The target is a head decoration protein from Bradyrhizobium.

Target sequence (residues cited without a prefix): MATFNEGRHPAEFLLSEANGNRSRGNITVGASQNIVPGQVLGQITASGNWVMHDPVAADGSQTAGAIALYGAVTGAGATASISAIVREAEVNGKTLSYKAGLTAPQIAQIAVDLAAKQIIVR

Starting antibody Fv (H: heavy, L: light, each numbered sequentially): VH: EVQLVESGGGLVQPGGSLRLSCAASGFSIYFGLIHWVRQAPGKGLEWVASITPSRGLTSYADSVKGRFTISADTSKNTAYLQMNSLRAEDTAVYYCARTYYEVDDDGDFHLKYYWGQGTLVTVSS VL: DIQMTQSPSSLSASVGDRVTITCRASQSIFGSFAWYQQKPGSAPSLLIYSADTLESGVPSRFSGSRSGTDFTLTISSLQPEDFATYYCQQLGEFFRLTFGQGTKVEIK

Co-folded model of the target and the binder:
């Protein structure tokens, strides 16, 4: 079962993006997630589903690869489709959301991971 | 003091192999990116390979793909470039470089770069 | 992949001249752009990162600017120690570094 949060301002973190919204893509959020706008996401290699980025994971989601434009809440066995920044954008690092308790080096590594897709944190 | 020190360069015959080392001090190579960039005599800068040591992700220039392997040993704080099947056109100074994020006093993120002094590889009969 | 077209390839100038070097990216760059100075026998030295931010210890006569995909390095009043080769650089997809071809600044 999935639900969506409202009342947040999508794209608050977005400073610039590639022409024609080429920076955006639809992604599938995996089960048991509580995603807010601006959440840093990682992709599970086996399923292709996106979840909250977790720097100590081993399933692929340890590598940051997208930033949610909209929130989503998914229950067990449920998924949701949302729009995300997946490439070629400049984003405000002060307004991104992370897993709780990340260290400064882990947050810096998220910015490095995102640069692989030309998502540049400022 | 941040340092990157390249070693392992030298004279090698075509078809031979060399292993370059990039020893880092003053920071952990686990975080950020390590690159090899080369410069042939009298020529511009050419990117060769990159690695994210924390992720093990690598990328290679087409001119070296299949012949060169970049790696990192975080326990030794050292990156490597294994160069096989060397050709005359691989003759260059090989620089090790680091890309990292720095957060300034205003909280802004900046991509910054740091370079070693280079090591010369000569591929000649 | 992003191409960096740097111009001019060389220029001759006198001490005190204003020098402008241009680098054009083949597509949008999102804040990863840098300028380097290289003297013979030395590694490249970072001048400017984030397109317009001076590295610590770099004299204020150097400045960088950006307009869309066009990037400019300016030396407001050329000094004898500024005769060198200059490169633009950016971090591309999958961590590729892309460099301009270089601009050699020579004494007139």

Every structure and binding outcome here is a prediction from a modeled interface, not a measurement.

## Trial 1: H:Y101 and H:F109

With H:Y101→R and H:F109→V, predicted affinity fell sharply. H:Y101 had rested against A111, V112 and V121 and hydrogen-bonded to the V121 backbone, while H:F109 had covered G93, I107, A111, V121 and R122. The variant could not be placed reliably, but stripping both rings from a largely nonpolar surface was probably costly.

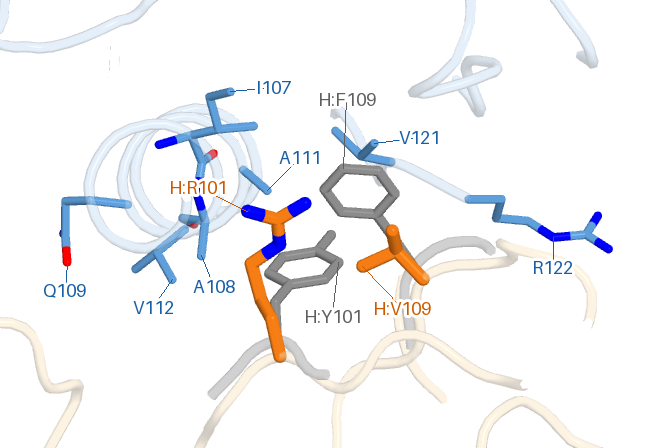
H:Y101→R and H:F109→V laid onto the earlier pose near I107, A111 and V121, with old side chains gray, new ones orange and target residues blue. Each close-up shows one of several predicted models, with close polar atoms joined by dashes; the text follows the consensus of the predictions, so the two can differ.

## Trial 2: H:L33 and L:G92

The calculation disfavored H:L33→R with L:G92→N. Leucine had sat against V112, whereas arginine only grazed V112 and A115, and the asparagine found no stable partner. The backbone hydrogen bond from H:G32 to Q109 also disappeared. A charge may suit V112 poorly, though the replacements were not tested separately.

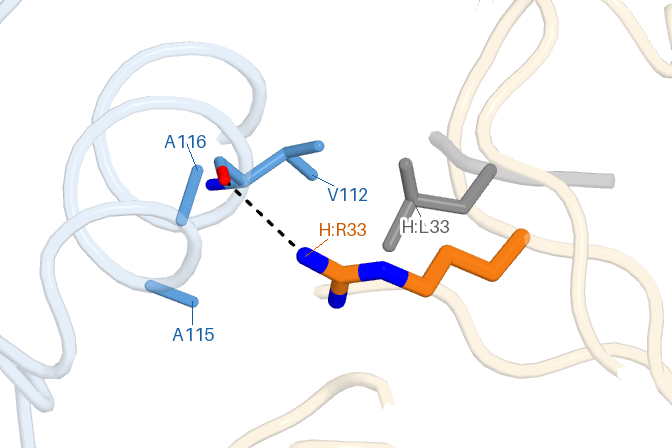
H:L33→R beside V112, A115 and A116.

## Trial 3: H:R55 and L:G31

H:R55→Y with L:G31→R came out behind in the prediction. H:R55 had formed a salt bridge with D113 and a hydrogen bond to the Q62 backbone. Tyrosine instead hydrogen-bonded to D113 and lay against T63 and A116, while L:R31 merely brushed R122. The pose shifted and H:L33 left V112, so the cost may have been spread across the interface.

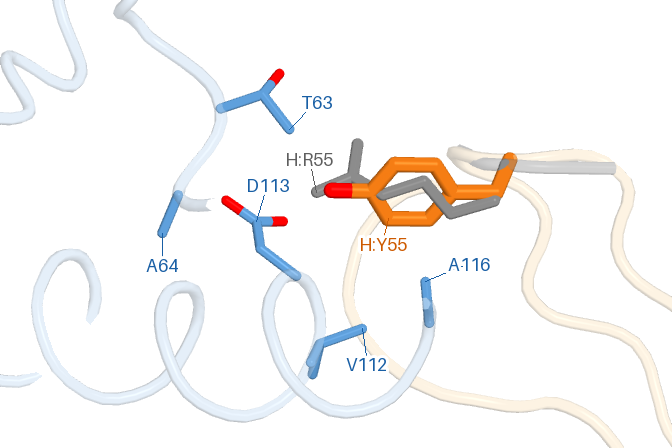
H:R55→Y near T63, D113 and A116, with the old binder laid onto the new pose.

## Trial 4: H:L33 and L:F30

H:L33→Y and L:F30→Y left predicted affinity about level. H:Y33 preserved the contact with V112. L:F30 had reached E17, A18, E88, A89, E90 and I120, but tyrosine retained only I120. The contacts do not explain why that loss cost so little.

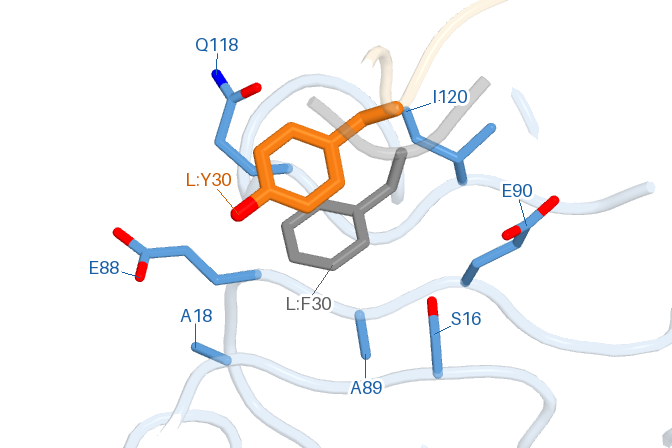
L:F30→Y with A18, E88, E90 and I120.

## Trial 5: L:L91 and L:G92

The prediction hardly moved for L:L91→V with L:G92→D. Neither new residue held a lasting contact, and the L:L91 backbone hydrogen bond to Q118 was lost. Perhaps in compensation, L:F94 settled against Q118 and L:E93 no longer sat near the like charge of E88.

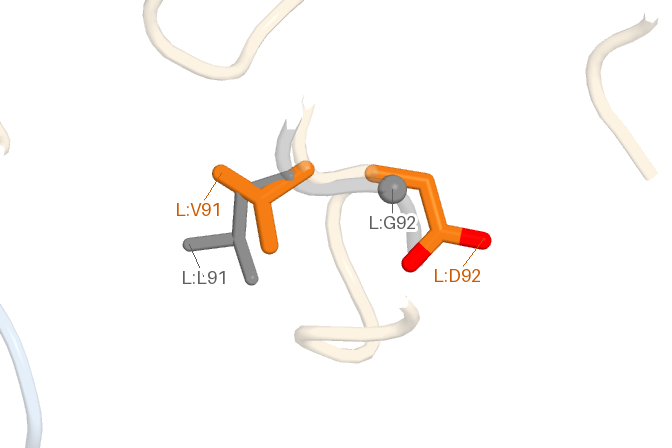
L:L91→V and L:G92→D, with the old binder laid onto the new pose and no target residue near enough to draw.

## Trial 6: H:D108 and L:G92

Combining H:D108→P with L:G92→D was strongly disfavored by the calculation. No trustworthy pose emerged. H:D108 had formed a salt bridge with K94, and proline both removes that charge and constrains the loop. Since L:G92→D was tolerated in trial 5, the proline was the likelier cause, although it was never tried alone.

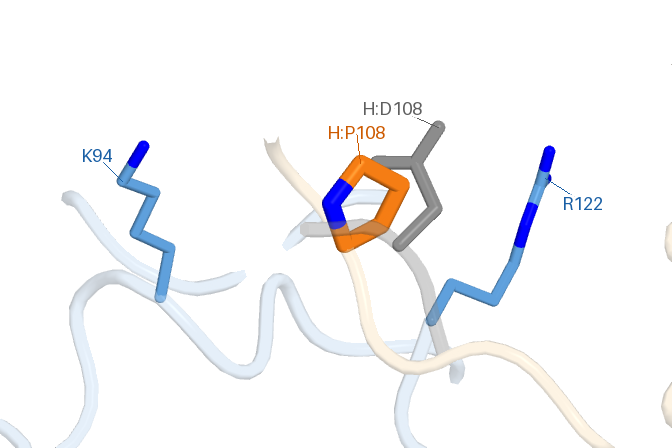
H:D108→P with K94 and R122.

## Trial 7: H:Y101

Predicted affinity fell with H:Y101→N alone. Of the tyrosine's contacts with A111, V112 and V121, asparagine kept only A111. H:Y100 picked up A108, and L:L91 lost its hydrogen bond to Q118. A small polar amide apparently could not cover this hydrophobic patch as the ring had.

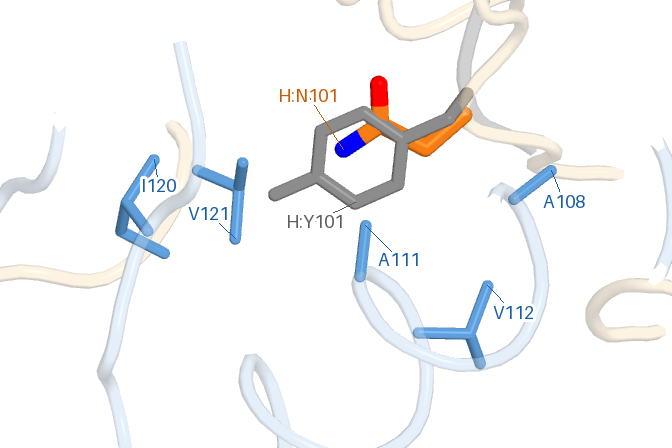
H:Y101→N facing A108, A111, V112 and V121.

## Trial 8: L:S32

Predicted affinity rose with L:S32→E alone. Serine had scarcely reached I120; the longer glutamate lay against it and formed a salt bridge with R122, the likely source of the gain. H:Y101 exchanged its V121 contacts for A108, suggesting that its hydrogen bond was dispensable. This variant succeeded the starting Fv as the working design.

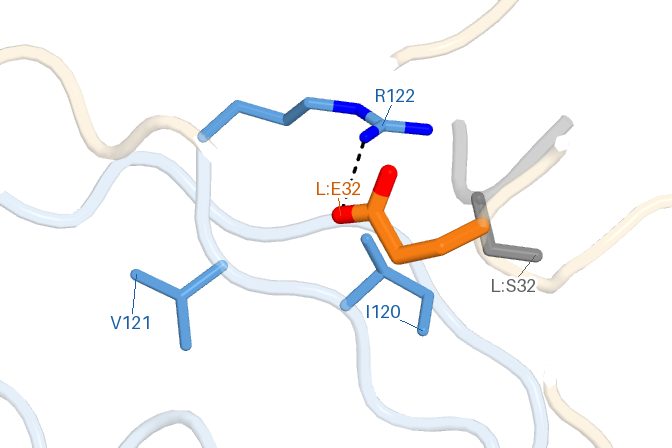
L:S32→E beside I120, V121 and R122.

## Trial 9: H:L57

H:L57→H made no appreciable difference to the prediction. Leucine had lacked a consistent partner, and histidine leaned on T63. That added contact seemed to be worth little, and the working design kept leucine.

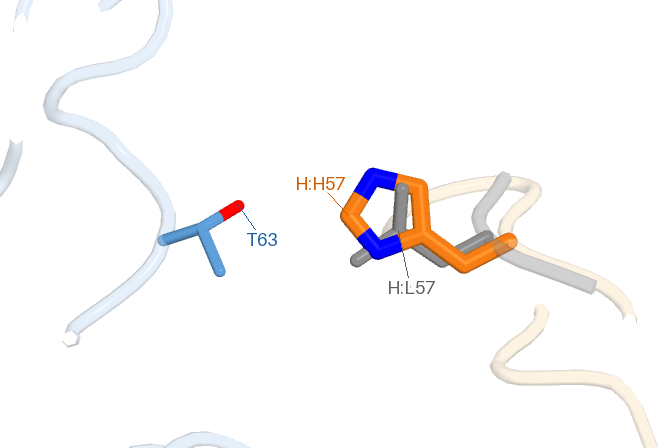
H:L57→H next to T63.

## Trial 10: H:S54 and L:S28

H:S54→P with L:S28→T came out roughly even in the prediction. H:S54 only skimmed Q109 in the working design, and proline made no persistent contact. Neither L:S28 nor its replacement engaged the target, so there was presumably little to lose. Neither replacement was kept.

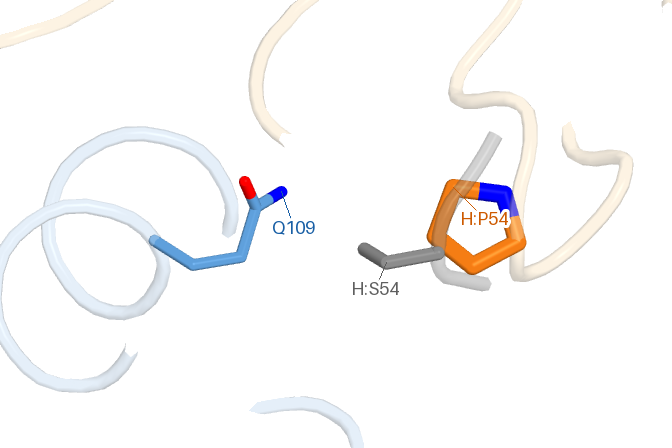
H:S54→P near Q109.

## Trial 11: H:F31 and L:G92

H:F31→Y with L:G92→H came out far behind in the prediction. The tyrosine met P105 as phenylalanine had. Histidine lay against Q118, but the backbone hydrogen bonds from L:G92 and L:L91 to that residue vanished, and H:L33 left V112. Bulk in place of glycine may have distorted the light-chain loop, though a cost from the tyrosine could not be excluded.

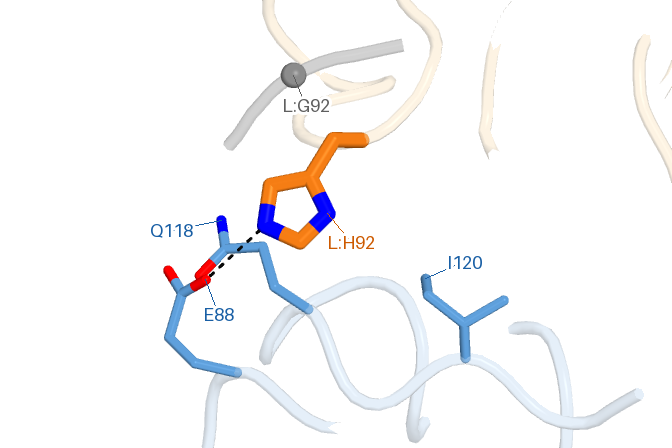
L:G92→H near E88, Q118 and I120, with the old binder laid onto the new pose.

## Trial 12: H:D106 and L:F30

After H:D106→L and L:F30→L, predicted affinity fell. Both H:D106 and its replacement only grazed K94. L:L30 contacted E88, A89 and E90 and made a backbone hydrogen bond to R122, but gave up the ring's reach over S16, E17 and A18. That loss is an uncertain explanation, because tyrosine shed similar contacts in trial 4 without an overall penalty.

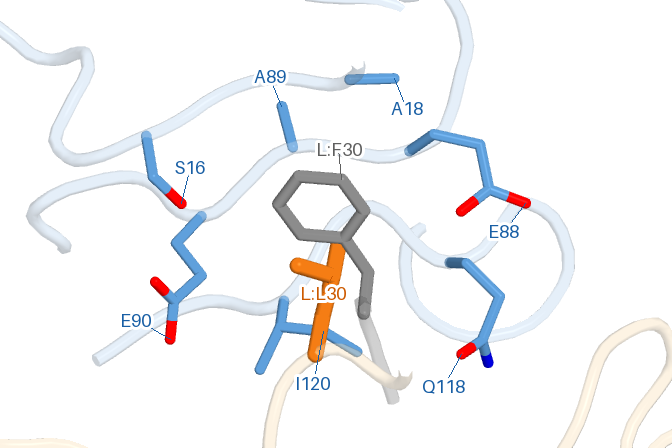
L:F30→L among S16, A18, E88, A89 and E90.

## Trial 13: L:F94

The calculation was essentially indifferent to L:F94→Y. The hydrogen bond to A116 survived, as one would expect of a bond between backbones. Tyrosine added packing against A116 without evident benefit, and phenylalanine stayed.

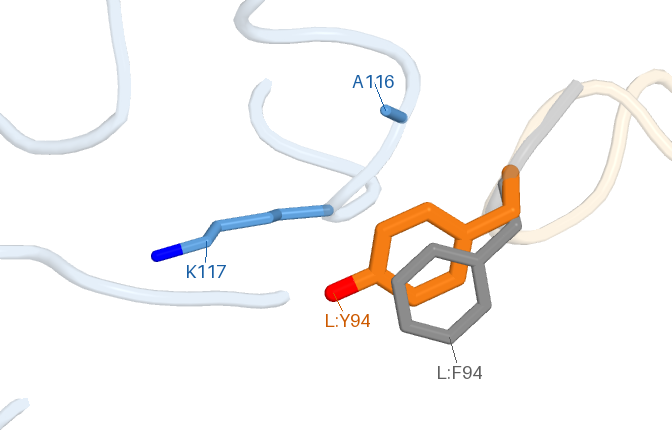
L:F94→Y beside A116 and K117.

## Trial 14: H:Y101 and L:L91

H:Y101→I with L:L91→V was disfavored by the calculation. Isoleucine still touched A108, A111 and V112, but the backbone hydrogen bonds from L:L91 and L:G92 to Q118 were lost, and L:E32 slipped off I120. Either the smaller heavy-chain residue or the loosened light-chain contacts could have been responsible, although L:L91→V had been tolerated in trial 5.

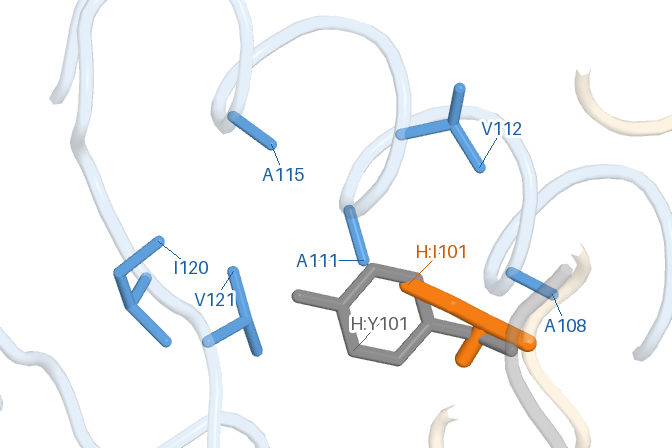
H:Y101→I facing A108, A111 and V112.

## Trial 15: H:R55 and H:F109

Predicted affinity fell steeply for H:R55→Y with H:F109→E. The variant's placement was too uncertain to read contacts from. It removed the arginine that had paired with D113 and put a carboxylate where a ring had covered I107, A111 and V121. Burying charge there would plausibly be expensive, but H:R55→Y had also been part of a disfavored pair.

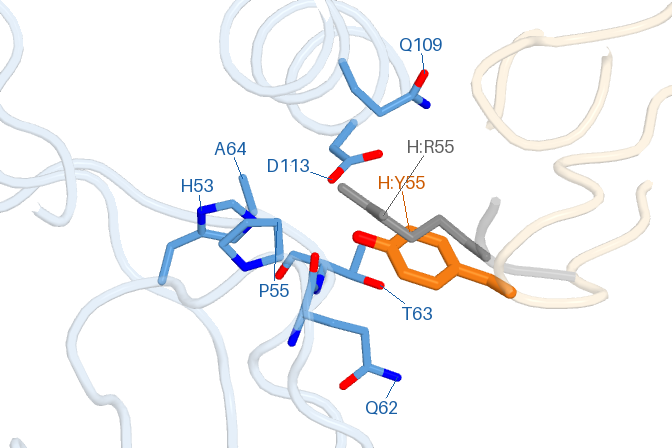
H:R55→Y laid onto the earlier pose near Q62, T63 and D113.

## Trial 16: H:R55 and L:F95

H:R55→S with L:F95→Y came out ahead in the prediction. Serine surrendered the D113 salt bridge and Q62 hydrogen bond, only brushing T63. Tyrosine kept the packing against V112 and A116 and added a hydrogen bond to the V112 backbone, while H:F31 gained Q106. The salt bridge was evidently not essential, though the credit could not be divided. Both replacements entered the working design.

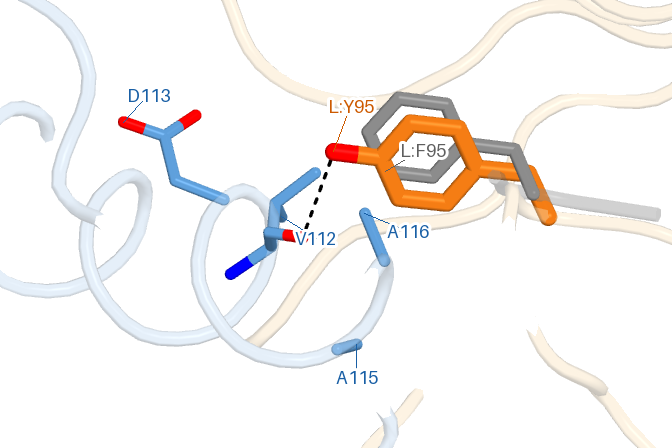
L:F95→Y beside V112, D113 and A116.

## Trial 17: H:S54 and H:Y100

The calculation favored H:S54→H with H:Y100→N. Serine had been hydrogen-bonded to Q109; histidine nestled against P55, Q62 and Q109 and bonded to the P55 backbone. H:T52 now bonded to Q109 and the L:F30 backbone to Q118, although L:E32 left I120. The asparagine, like the tyrosine before it, made only glancing contact. Histidine's longer reach offered a plausible explanation, but it was not isolated. Both replacements were kept.

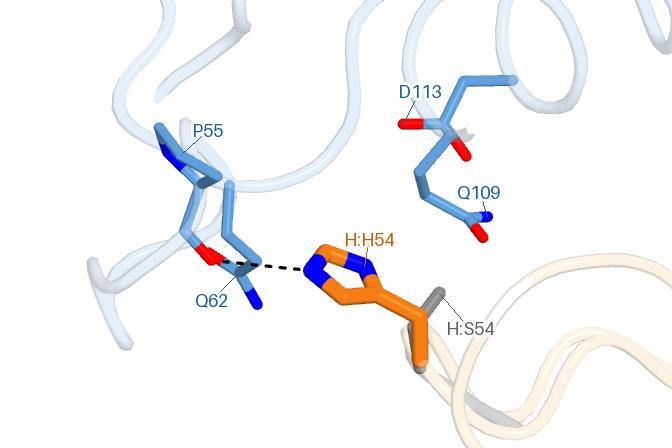
H:S54→H among P55, Q62, Q109 and D113.

## The final design and the target's preferences

The best design carried L:S32→E, H:R55→S, L:F95→Y, H:S54→H and H:Y100→N. It came out far ahead of the start in predicted affinity, with a confidently modeled interface.

Final sequence: VH: EVQLVESGGGLVQPGGSLRLSCAASGFSIYFGLIHWVRQAPGKGLEWVASITPHSGLTSYADSVKGRFTISADTSKNTAYLQMNSLRAEDTAVYYCARTNYEVDDDGDFHLKYYWGQGTLVTVSS VL: DIQMTQSPSSLSASVGDRVTITCRASQSIFGEFAWYQQKPGSAPSLLIYSADTLESGVPSRFSGSRSGTDFTLTISSLQPEDFATYYCQQLGEFYRLTFGQGTKVEIK

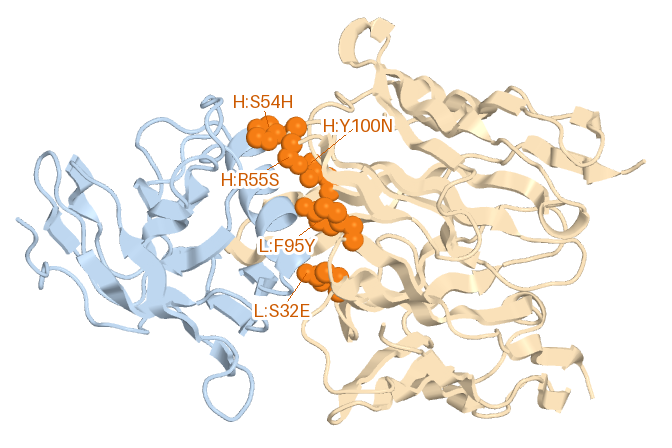
The whole final complex, with the target pale blue, the binder pale orange and side chains that differ from the start as orange spheres.

The predictions favor an aromatic core, with H:Y101 and H:F109 over the nonpolar surface of I107, A108, A111, V112 and V121, and uncharged packing against V112 from H:L33 and L:Y95. Acidic side chains complement the neighboring basic residues, L:E32 at R122 and H:D108 at K94. The rings of H:F31 and L:F30 extend the footprint toward P105 and the region of A18 and E88.

They also favor rings that can hydrogen-bond to the target backbone, as H:H54 and L:Y95 did, in company with the smaller H:N100 and H:S55. The binder's backbone bonds to Q109, A116 and Q118 appear worth preserving.

The calculations argue against shrinking or charging the aromatic core, placing proline at H:D108, or introducing arginine at H:L33. Tyrosine at H:R55 and asparagine or histidine at L:G92 also appeared only in disfavored variants. Most of these lessons rest on paired replacements; the clearest predicted preferences are tyrosine over asparagine at H:Y101 and glutamate over serine opposite R122.